The target was a DUF3783 domain-containing protein from Coriobacteriia, and the chain used here may be only one domain of it. The binder was a minibinder of 82 residues, built largely from helices.

Target sequence: MAGKPQKKAARKKVKPSGPAPCAVLWGLDPSSEKGAAVRGVLREMGVVARTALPERLGDPAGAFARLPGFRQTPMPYEGPTPECDEFVLLCGLTDAQVNVFLARSREAGCVVGPKALLNKVNRAWPLVRLIEAVAGEHAATSARADSD

The target surface considered here combined several elements. One helix presented Ala36, Arg39 and Arg43, and a strand presented Ala49, Arg50 and Thr51. Around them lay Asp29, Pro30 and Ser31 in a loop, Leu53 leading into a helical stretch of Pro54, Glu55 and Arg56, and the loop residues Arg66, Gln72 and Pro76. The surface was thus rich in positive charge, with two acids and a few nonpolar patches among the arginines.

Starting binder sequence: SIFDNVGGKSLEEIKKALAEMAKKTKTPNDKKYLKKNVIGKISESHRKDGLAEFLDNLEPYEEYFSEKEKELLKLLKEAAKQ

The predicted pose of the binder on its target:
């Protein structure tokens, strides 16, 4: 039973194993060349793409992943735009799926440097706070080089 | 547009229906985004990913939609996959 289900199993628990895997995208607009390329990789993998809108940056990261107990805030985010041009949050992917995403992003020429995996700690953080934390590790390499 | 005539509705009827559904969302900022960036651009068939993401964003609010609205969403999701 624990193997790959050939169809949805009617185990005693009817709750899903968790929300479907997704990727939350910042600075990767669907109309942009890179944003479209990243989404193409995700689509081929069956991973849902979700655009982080500037006004929703105050929502918990877990809300974008639709984790139970995490909801959108009622108020729009009105703080400063993070100093991070692009960012990907990977949610609910297996290690194998993460490796596939990384490999296919390289092959398609759409690697996004600032990335994070959703975890037990960061799911409660406002998305903007997570972006800023990750950008502190990457932003100087990518964002400043692009702005020169 | 590949979305014209979905569910027997013209593109303008689809845009109007999506705008009415967006009024039922609980987030005050989704309406502004929807009007400008999704509904206004739905006729651009090359923007399937934008429509697919918008339809996905409606999922948490489906309990507020009529059966007619849910059927339209199902048909649009199917069309966006093609």
């Amino acid at each position: 039973m624990a193997g790959k289900p050939q169809k949805k199993a009617a185990r005693k628990k009817v709750k899903p194993s968790g929300p479907a895997p997704c990727a939350v995208l910042w600075g990767l607009d669907p109309s942009s060349e890179k944003g479209a390329a990243v989404r193409g990789v995700l689509r081929e993998m069956g991973v849902v793409a979700r655009t982080a809108l500037p006004e929703r940056l105050g929502d918990p990261a877990g809300a974008f992943a639709r984790l139970p107990g995490f909801r959108q805030t009622p108020m729009p985010y009105e703080g400063p735009t993070p100093e991070c041009d692009e960012f990907v949050l990977l949610c609910g992917l297996t290690d194998a799926q993460v490796n596939v995403f990384l490999a296919r992003s390289r092959e398609a020429g759409c690697v996004v440097g600032p990335k994070a995996l959703l975890n037990k700690v960061n799911r409660a953080w406002p998305l903007v706070r997570l972006i800023e934390a990750v950008a502190g590790e990457h932003a100087a390499t990518s964002a400043r080089a692009d702005s020169d | 547009s590949i979305f014209d005539n979905v569910g027997g509705k013209s593109l303008e009827e689809i845009k109007k229906a999506l705008a009415e559904m967006a009024k039922k969302t609980k987030t005050p900022n989704d309406k502004k985004y929807l009007k400008k960036n999704v509904i206004g651009k739905i006729s651009e068939s090359h923007r399937k990913d934008g429509l697919a993401e918008f339809l996905d964003n409606l999922e948490p609010y489906e309990e507020y939609f009529s059966e007619k609205e849910k059927e339209l969403l199902k048909l649009l999701k199917e069309a966006a996959k093609q």

The structures and the outcomes below are all computed: each verdict reports how a model viewed the interface, and nothing was measured in a laboratory. The starting binder had no placement on the target that the model trusted, so its contacts could not be described. Each trial altered the best design so far, called the template, and a change was carried forward only if it ranked higher.

Trial 1 combined T27N, in a loop of the binder, with D30Y, near the start of its second helix. The first exchanged one small polar residue for another; the second replaced an acid with a large aromatic ring. Together they likely disfavored complex formation, according to the prediction, and the template was retained. Neither the old nor the new residues had a trustworthy position on the target, so the contacts offered no explanation.

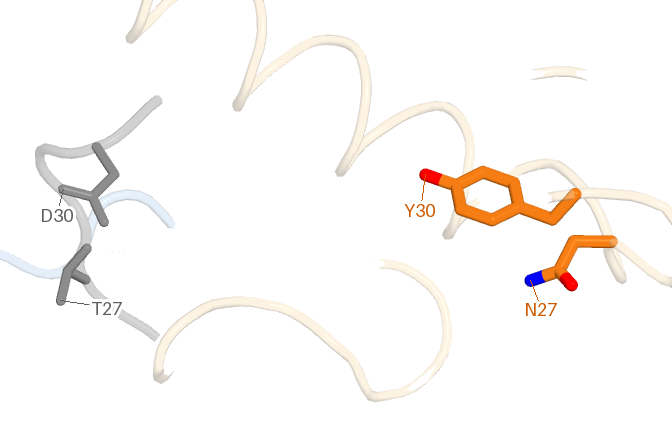
Close-up of T27N and D30Y, with old side chains gray and new ones orange; target residues would be blue, but none is close enough to be drawn. Each close-up shows one of several predicted models, with close polar atoms joined by dashes; a bond that most other predictions lack is treated as absent in the text.

Trial 2 kept D30Y but paired it with N29S, which shortened the neighboring polar residue. Again, no contacts were known for the template. The pair was predicted to weaken binding, and it was set aside. The placement remained uncertain, so the result could not be assigned to either mutation.

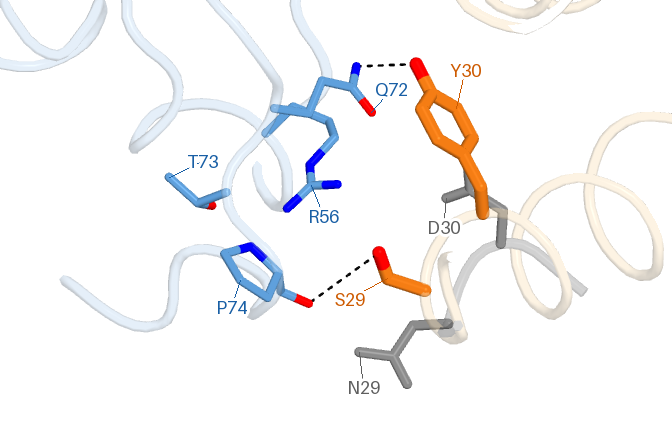
Close-up of N29S and D30Y, with target residues Arg56, Gln72, Thr73 and Pro74 drawn.

Trial 3 joined N29S to S45E, which put an acid on the binder's third helix in place of a small neutral residue. Taken as a pair, they appeared to favor binding, and by a large predicted margin, so both entered the template. The model now placed the binder with confidence. Ser29 lightly met the target's Leu53 and Glu55, while Glu45 came near Arg43. Opposite charges at that second contact probably helped, though the two mutations were not separated.

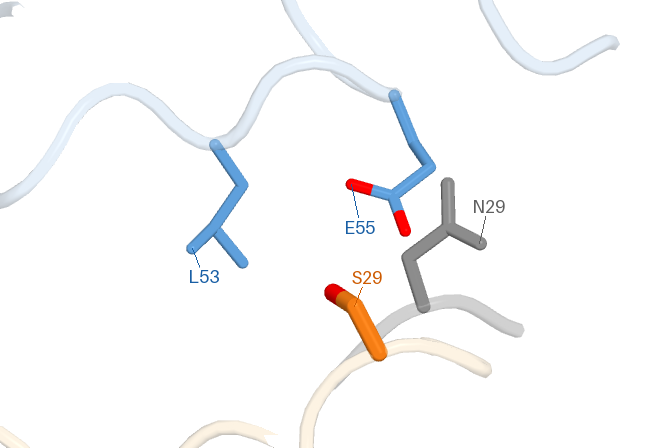
Close-up of N29S, with target residues Leu53 and Glu55 drawn.

Trial 4 tested N37K and D56F. In the template, Asn37 rested against the target's Pro30, and Asp56 formed salt bridges with Arg50 and Arg66, with its backbone also hydrogen-bonded to Arg66. Seemingly, the variant's predicted affinity was far lower than the template's, and the change was dropped. The trusted placement disappeared. Phenylalanine carries no charge to pair with two arginines, which probably contributed.

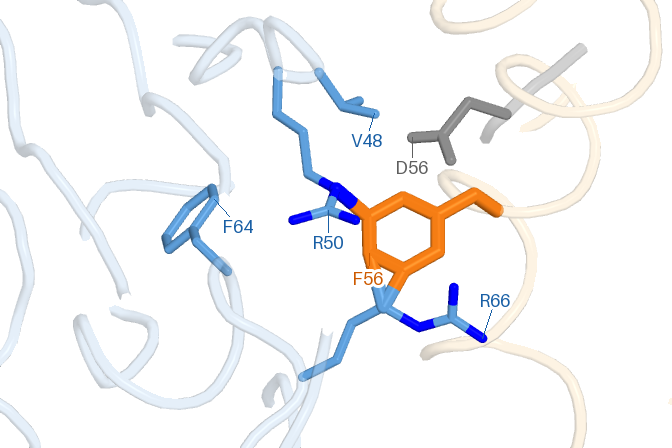
Close-up of D56F, with target residues Val48, Arg50, Phe64 and Arg66 drawn.

Trial 5 returned to Asp56 with D56E, a longer acid, and added N57H beside it. Asn57 had made only slight contact with the target's Arg66. The pair yielded a binder predicted to grip the target much less firmly than the template, which stood. No reliable contacts remained. Since glutamate keeps the negative charge, loss of charge cannot be the reason; the extra length or the histidine may have mattered, but the contacts do not settle it.

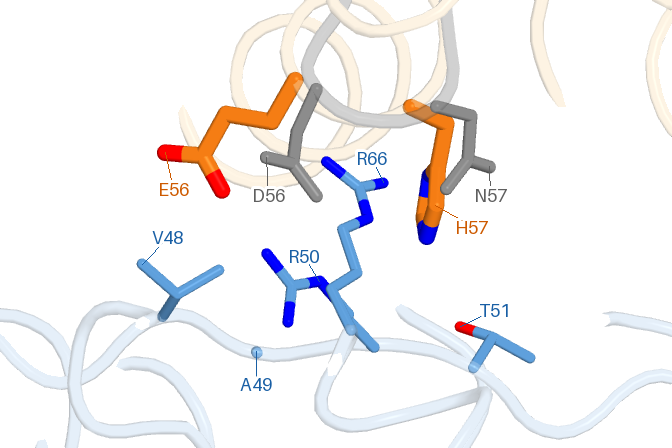
Close-up of D56E and N57H, with target residues Val48, Ala49, Arg50, Thr51 and Arg66 drawn.

Trial 6 paired N37G with E45F. The first removed the side chain that lay against Pro30; the second replaced the acid near Arg43 with an aromatic ring. The predicted affinity annotation was a large decline from the template, and neither mutation was kept. The model lost its confident placement. Glycine has no side chain with which to cover Pro30, and phenylalanine cannot offer Arg43 a negative charge, so either loss could have contributed.

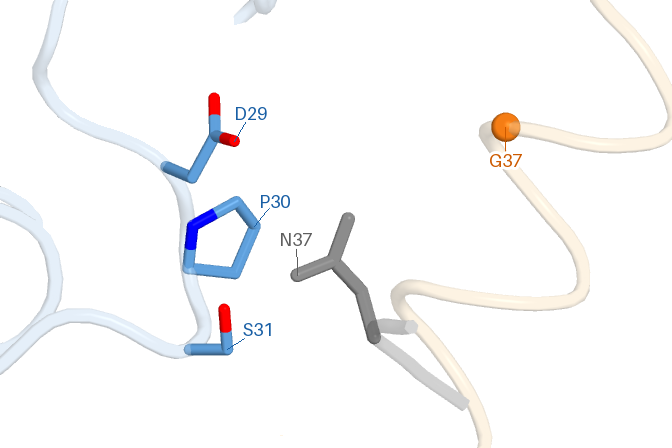
Close-up of N37G, with target residues Asp29, Pro30 and Ser31 drawn.

Trial 7 brought together S29D and D49N. Ser29 touched Leu53 and Glu55 lightly, whereas Asp49, on the third helix, held a salt bridge with the target's Arg43. The prediction was that this pair likely disfavored complex formation, strongly, and the template was unchanged. No dependable contacts survived. Asparagine is close to aspartate in size but neutral, so the lost charge was a plausible cause; a new acid near Glu55 may also have been unwelcome.

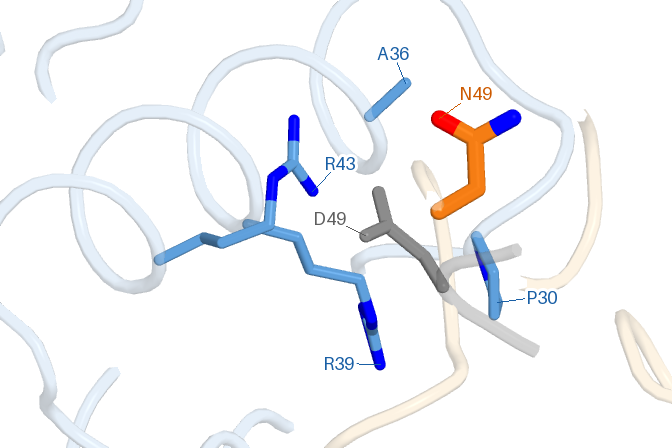
Close-up of D49N, with target residues Pro30, Ala36, Arg39 and Arg43 drawn.

Trial 8 consisted of H46P and D56N. His46 sat against the target's Ala36 from within the third helix, and Asp56 still bridged Arg50 and Arg66. The pair was predicted to weaken binding greatly, and the template went forward without it. The binder could no longer be placed reliably. Proline tends to disrupt a helix, and asparagine lacks the charge of aspartate, so both changes were plausible contributors.

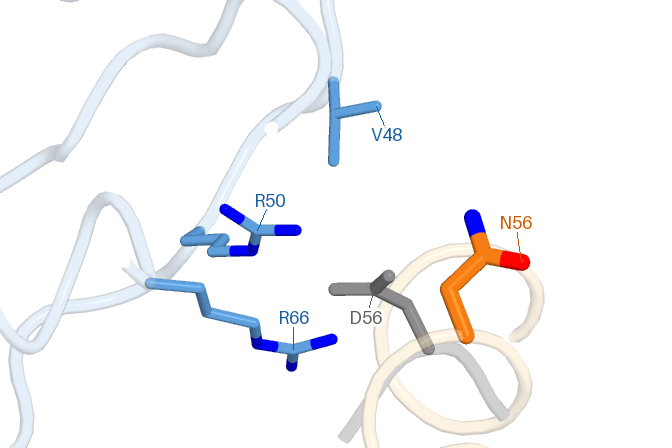
Close-up of D56N, with target residues Val48, Arg50 and Arg66 drawn.

Trial 9 examined K36F on the second helix and I42Y in the loop that follows it. Lys36 formed a salt bridge with the target's Asp29; Ile42 had no lasting contact with the target. Taken together, the mutations appeared to disfavor binding, with a large predicted loss, and they were discarded. No trusted contacts were left. An uncharged ring cannot replace lysine's attraction to Asp29, which probably mattered.

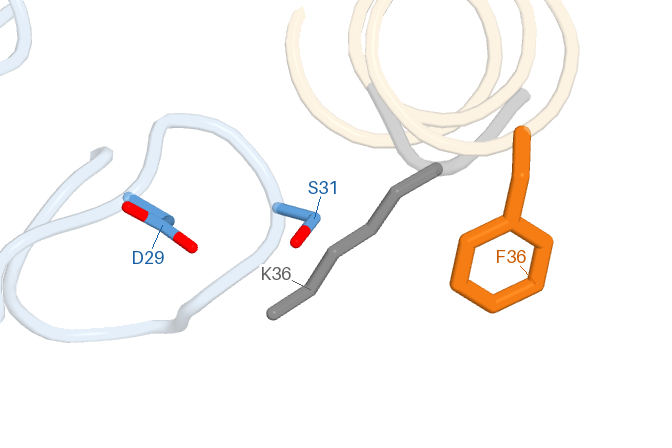
Close-up of K36F, with target residues Asp29 and Ser31 drawn.

Trial 10 tried E53N and N57R. Glu53 was heavily engaged: it bridged Arg39, lay against Ala49, Arg50 and Thr51, and hydrogen-bonded to Thr51, including its backbone. Asn57 only grazed Arg66. Seemingly, the variant's predicted affinity was far below the template's, so the template persisted. The confident placement was gone. Asparagine gave up the charge facing Arg39, while a new arginine near Arg66 risked repulsion.

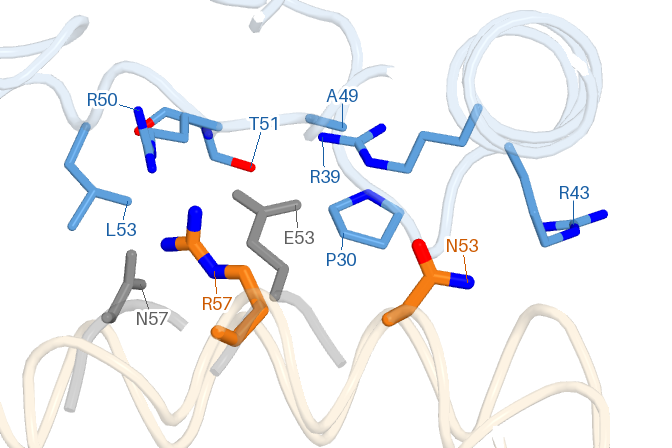
Close-up of E53N and N57R, with target residues Pro30, Arg39, Arg43, Ala49, Arg50, Thr51 and Leu53 drawn.

Trial 11 coupled H46Y with D49N. His46 was in contact with Ala36, and Asp49 was the salt-bridge partner of Arg43. This yielded a binder predicted to grip the target far less firmly than the template, and the exchange was not adopted. Its contacts could not be assigned. Loss of the charge opposite Arg43 again offered a reasonable explanation, though the bulkier Tyr46 could have added to the damage.

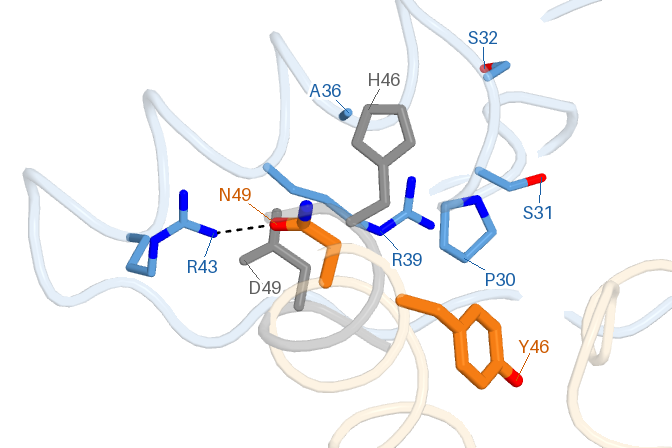
Close-up of D49N and H46Y, with target residues Pro30, Ser31, Ser32, Ala36, Arg39 and Arg43 drawn.

Trial 12 combined N37W, a great increase in size beside Pro30, with H46T, a smaller side chain in place of the one touching Ala36. The predicted affinity annotation was again a large decline from the template, which was left as it was. Neither new residue had a reliable position. Tryptophan may have been too large for a place occupied by asparagine, but the two mutations could not be told apart.

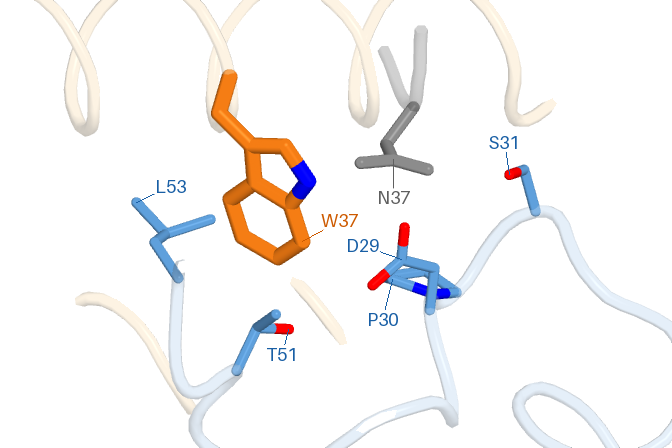
Close-up of N37W, with target residues Asp29, Pro30, Ser31, Thr51 and Leu53 drawn.

Trial 13 introduced D30Y once more, now into a template carrying Ser29 and Glu45, together with A80V near the end of the fourth helix. Neither Asp30 nor Ala80 had a steady contact with the target. The prediction was that the pair likely favored complex formation, strongly, and both mutations joined the template. Tyr30 now covered Leu53, a sensible match of an aromatic ring with a nonpolar side chain. Thr27 and Pro28 reached Glu55, and the backbone of Ser29 hydrogen-bonded to it, while Glu53 lost its packing against Arg50 and Thr51. Val80 still touched nothing, so its share was unknown.

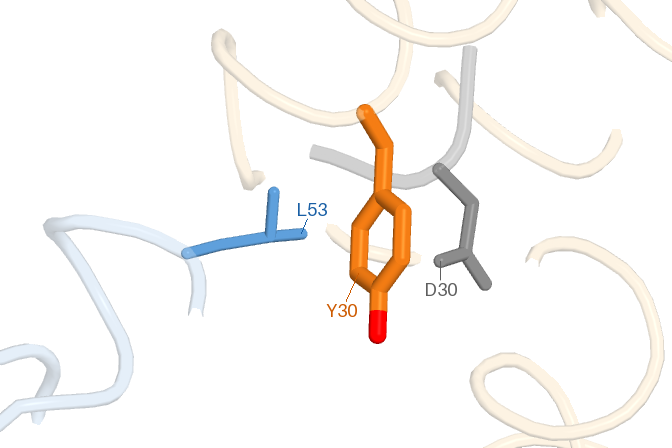
Close-up of D30Y, with target residue Leu53 drawn.

Trial 14 tested H46F and E53R. His46 now lay against Pro30 and Ser31, and Glu53 bridged Arg39, touched Ala49 and hydrogen-bonded to Thr51. The pair was predicted to weaken binding severely, and the template was kept. The model no longer trusted any placement. Arginine at position 53 would set positive charge against the target's Arg39, a likely source of trouble.

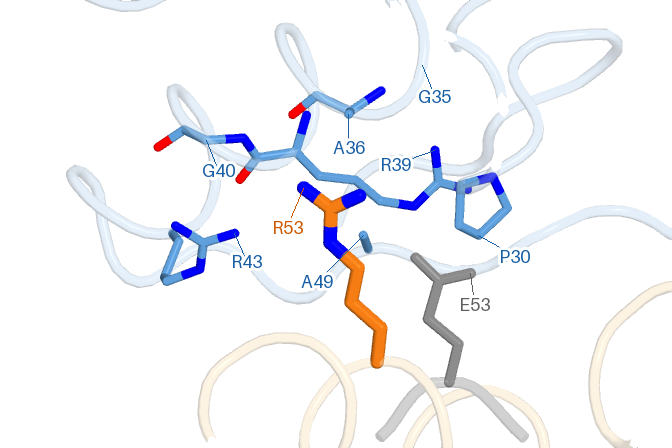
Close-up of E53R, with target residues Pro30, Gly35, Ala36, Arg39, Gly40, Arg43 and Ala49 drawn.

Trial 15 put N37H alongside E53Y. Asn37 hydrogen-bonded to Asp29 and to the backbone of Ser31 while resting on Pro30; Glu53 retained the contacts just described. Taken as a pair, the mutations appeared to disfavor binding, again by a large predicted margin, and were rejected. Reliable contacts vanished. Tyrosine is neutral under ordinary conditions and could not replace the acid opposite Arg39, which probably hurt.

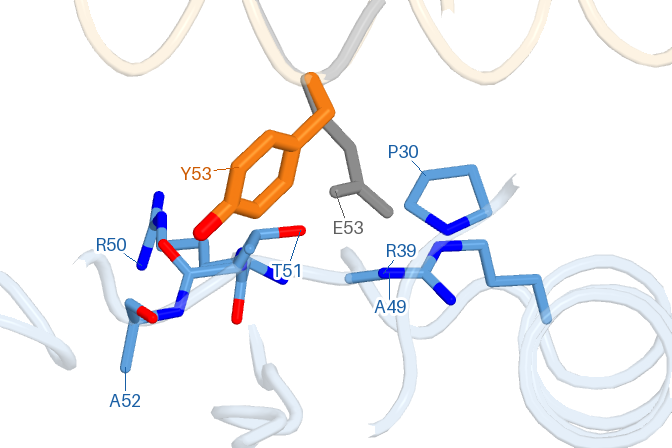
Close-up of E53Y, with target residues Pro30, Arg39, Ala49, Arg50, Thr51 and Ala52 drawn.

Trial 16 reintroduced T27N, this time with K41D in the loop after the second helix. Thr27 lay against Glu55, and Lys41 had no steady contact. Seemingly, the variant's predicted affinity was plainly higher than the template's, and the pair was carried forward. Asn27 kept the contact with Glu55, Ser29 shifted its packing from Leu53 to Pro54, and Asn37 added packing against Asp29. Asp41 still touched nothing, and these modest shifts did not show which mutation was responsible.

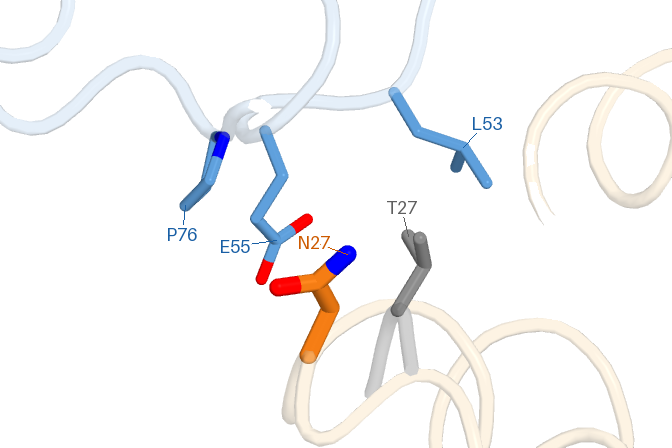
Close-up of T27N, with target residues Leu53, Glu55 and Pro76 drawn.

Trial 17 examined P60Y and Y64F, both on the third helix. Pro60 lay against the target's Gln72, while Tyr64 had no steady contact. This yielded a binder predicted to grip the target far less firmly than the template, which remained in place. Unusually, the variant was still placed with confidence: Tyr60 met both Arg66 and Gln72. Asn57 lost its hydrogen bond to the backbone of Thr51, but that alone hardly explained so large a fall.

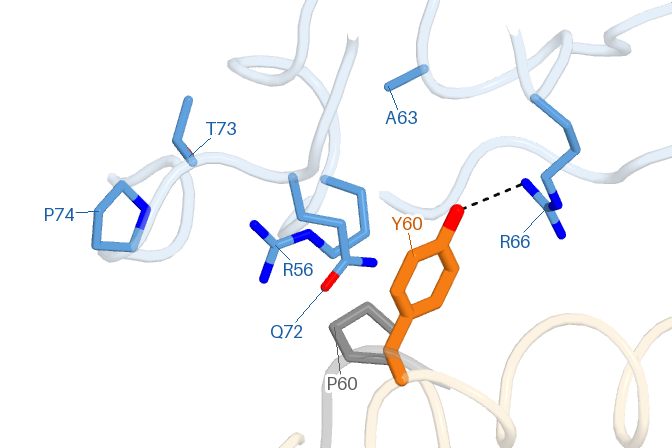
Close-up of P60Y, with target residues Arg56, Ala63, Arg66, Gln72, Thr73 and Pro74 drawn.

Trial 18 paired S29A with Y33R on the second helix. Ser29 lay against Pro54 and hydrogen-bonded to Glu55 through both side chain and backbone; Tyr33 covered Pro30, Thr51 and Leu53. The predicted affinity annotation was a large decline from the template, so neither mutation was accepted. The trusted placement was lost. Alanine cannot make the side-chain hydrogen bond, and arginine lacks the aromatic ring that covered the nonpolar residues; either could have contributed.

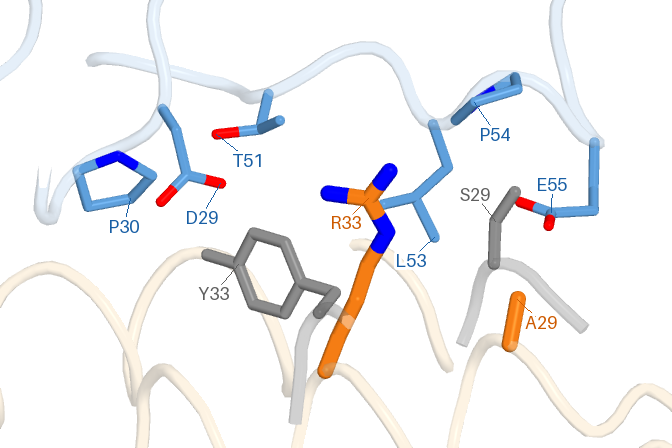
Close-up of Y33R and S29A, with target residues Asp29, Pro30, Thr51, Leu53, Pro54 and Glu55 drawn.

The best design overall was therefore the one from trial 16, carrying T27N, N29S, D30Y, K41D, S45E and A80V. It was predicted to be far better than the starting binder, with a confidently placed interface.

Final binder sequence: SIFDNVGGKSLEEIKKALAEMAKKTKNPSYKKYLKKNVIGDISEEHRKDGLAEFLDNLEPYEEYFSEKEKELLKLLKEAVKQ

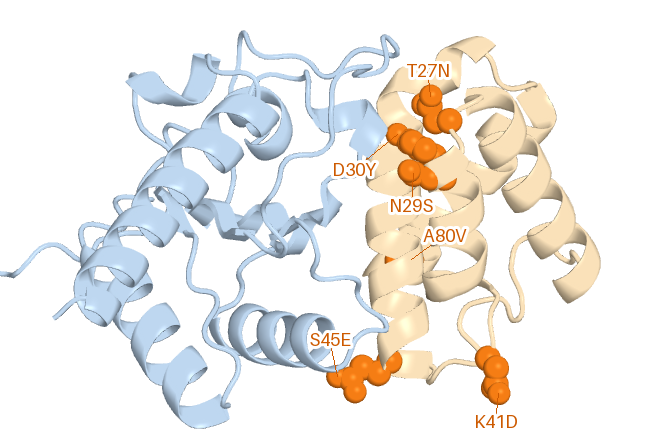
The whole final complex, with the target pale blue, the binder pale orange, and the side chains that differ from the start shown as orange spheres.

What this target wants, as far as the predictions can say, is a binder whose third helix carries acids toward its arginines. Glu45 and Asp49 face Arg43, Glu53 faces Arg39, Asp56 faces Arg50 and Arg66, and Glu59, never varied, also pairs with Arg66. The predictions favor keeping these charges: neutral replacements at 45, 49, 53 and 56, and arginine at 53, all ranked far worse, though always with a second mutation. Charge alone may not suffice, since glutamate at 56 also failed alongside N57H.

The second helix does different work. Tyr30 and Tyr33 offer aromatic surface to Leu53, with Tyr33 also reaching Pro30 and Thr51. Tyr30 was favored only once Ser29 and Glu45 were present, a reminder that a mutation's value can depend on its background. Lys36 suits Asp29, and a small polar serine at 29 suits Glu55; aspartate and alanine there fell in paired trials. Asn37 fits among Asp29, Pro30 and Ser31, where lysine, glycine, tryptophan and histidine all accompanied large losses.

The predictions also favor retaining His46 near Ser31 and Ala36, since proline, tyrosine, threonine and phenylalanine each fared badly in company, and Pro60 beside Gln72, where a tyrosine that made more contact did not rank higher. Asn57, which hydrogen-bonds to the backbone of Thr51, is best left alone, although its own role was never isolated. Asn27 is compatible with Glu55, but its separate benefit is unproven, as are those of Asp41 and Val80, which touch nothing on the target. The main things to avoid are neutral or positive side chains facing the arginines, and the loss of aromatic cover over Leu53.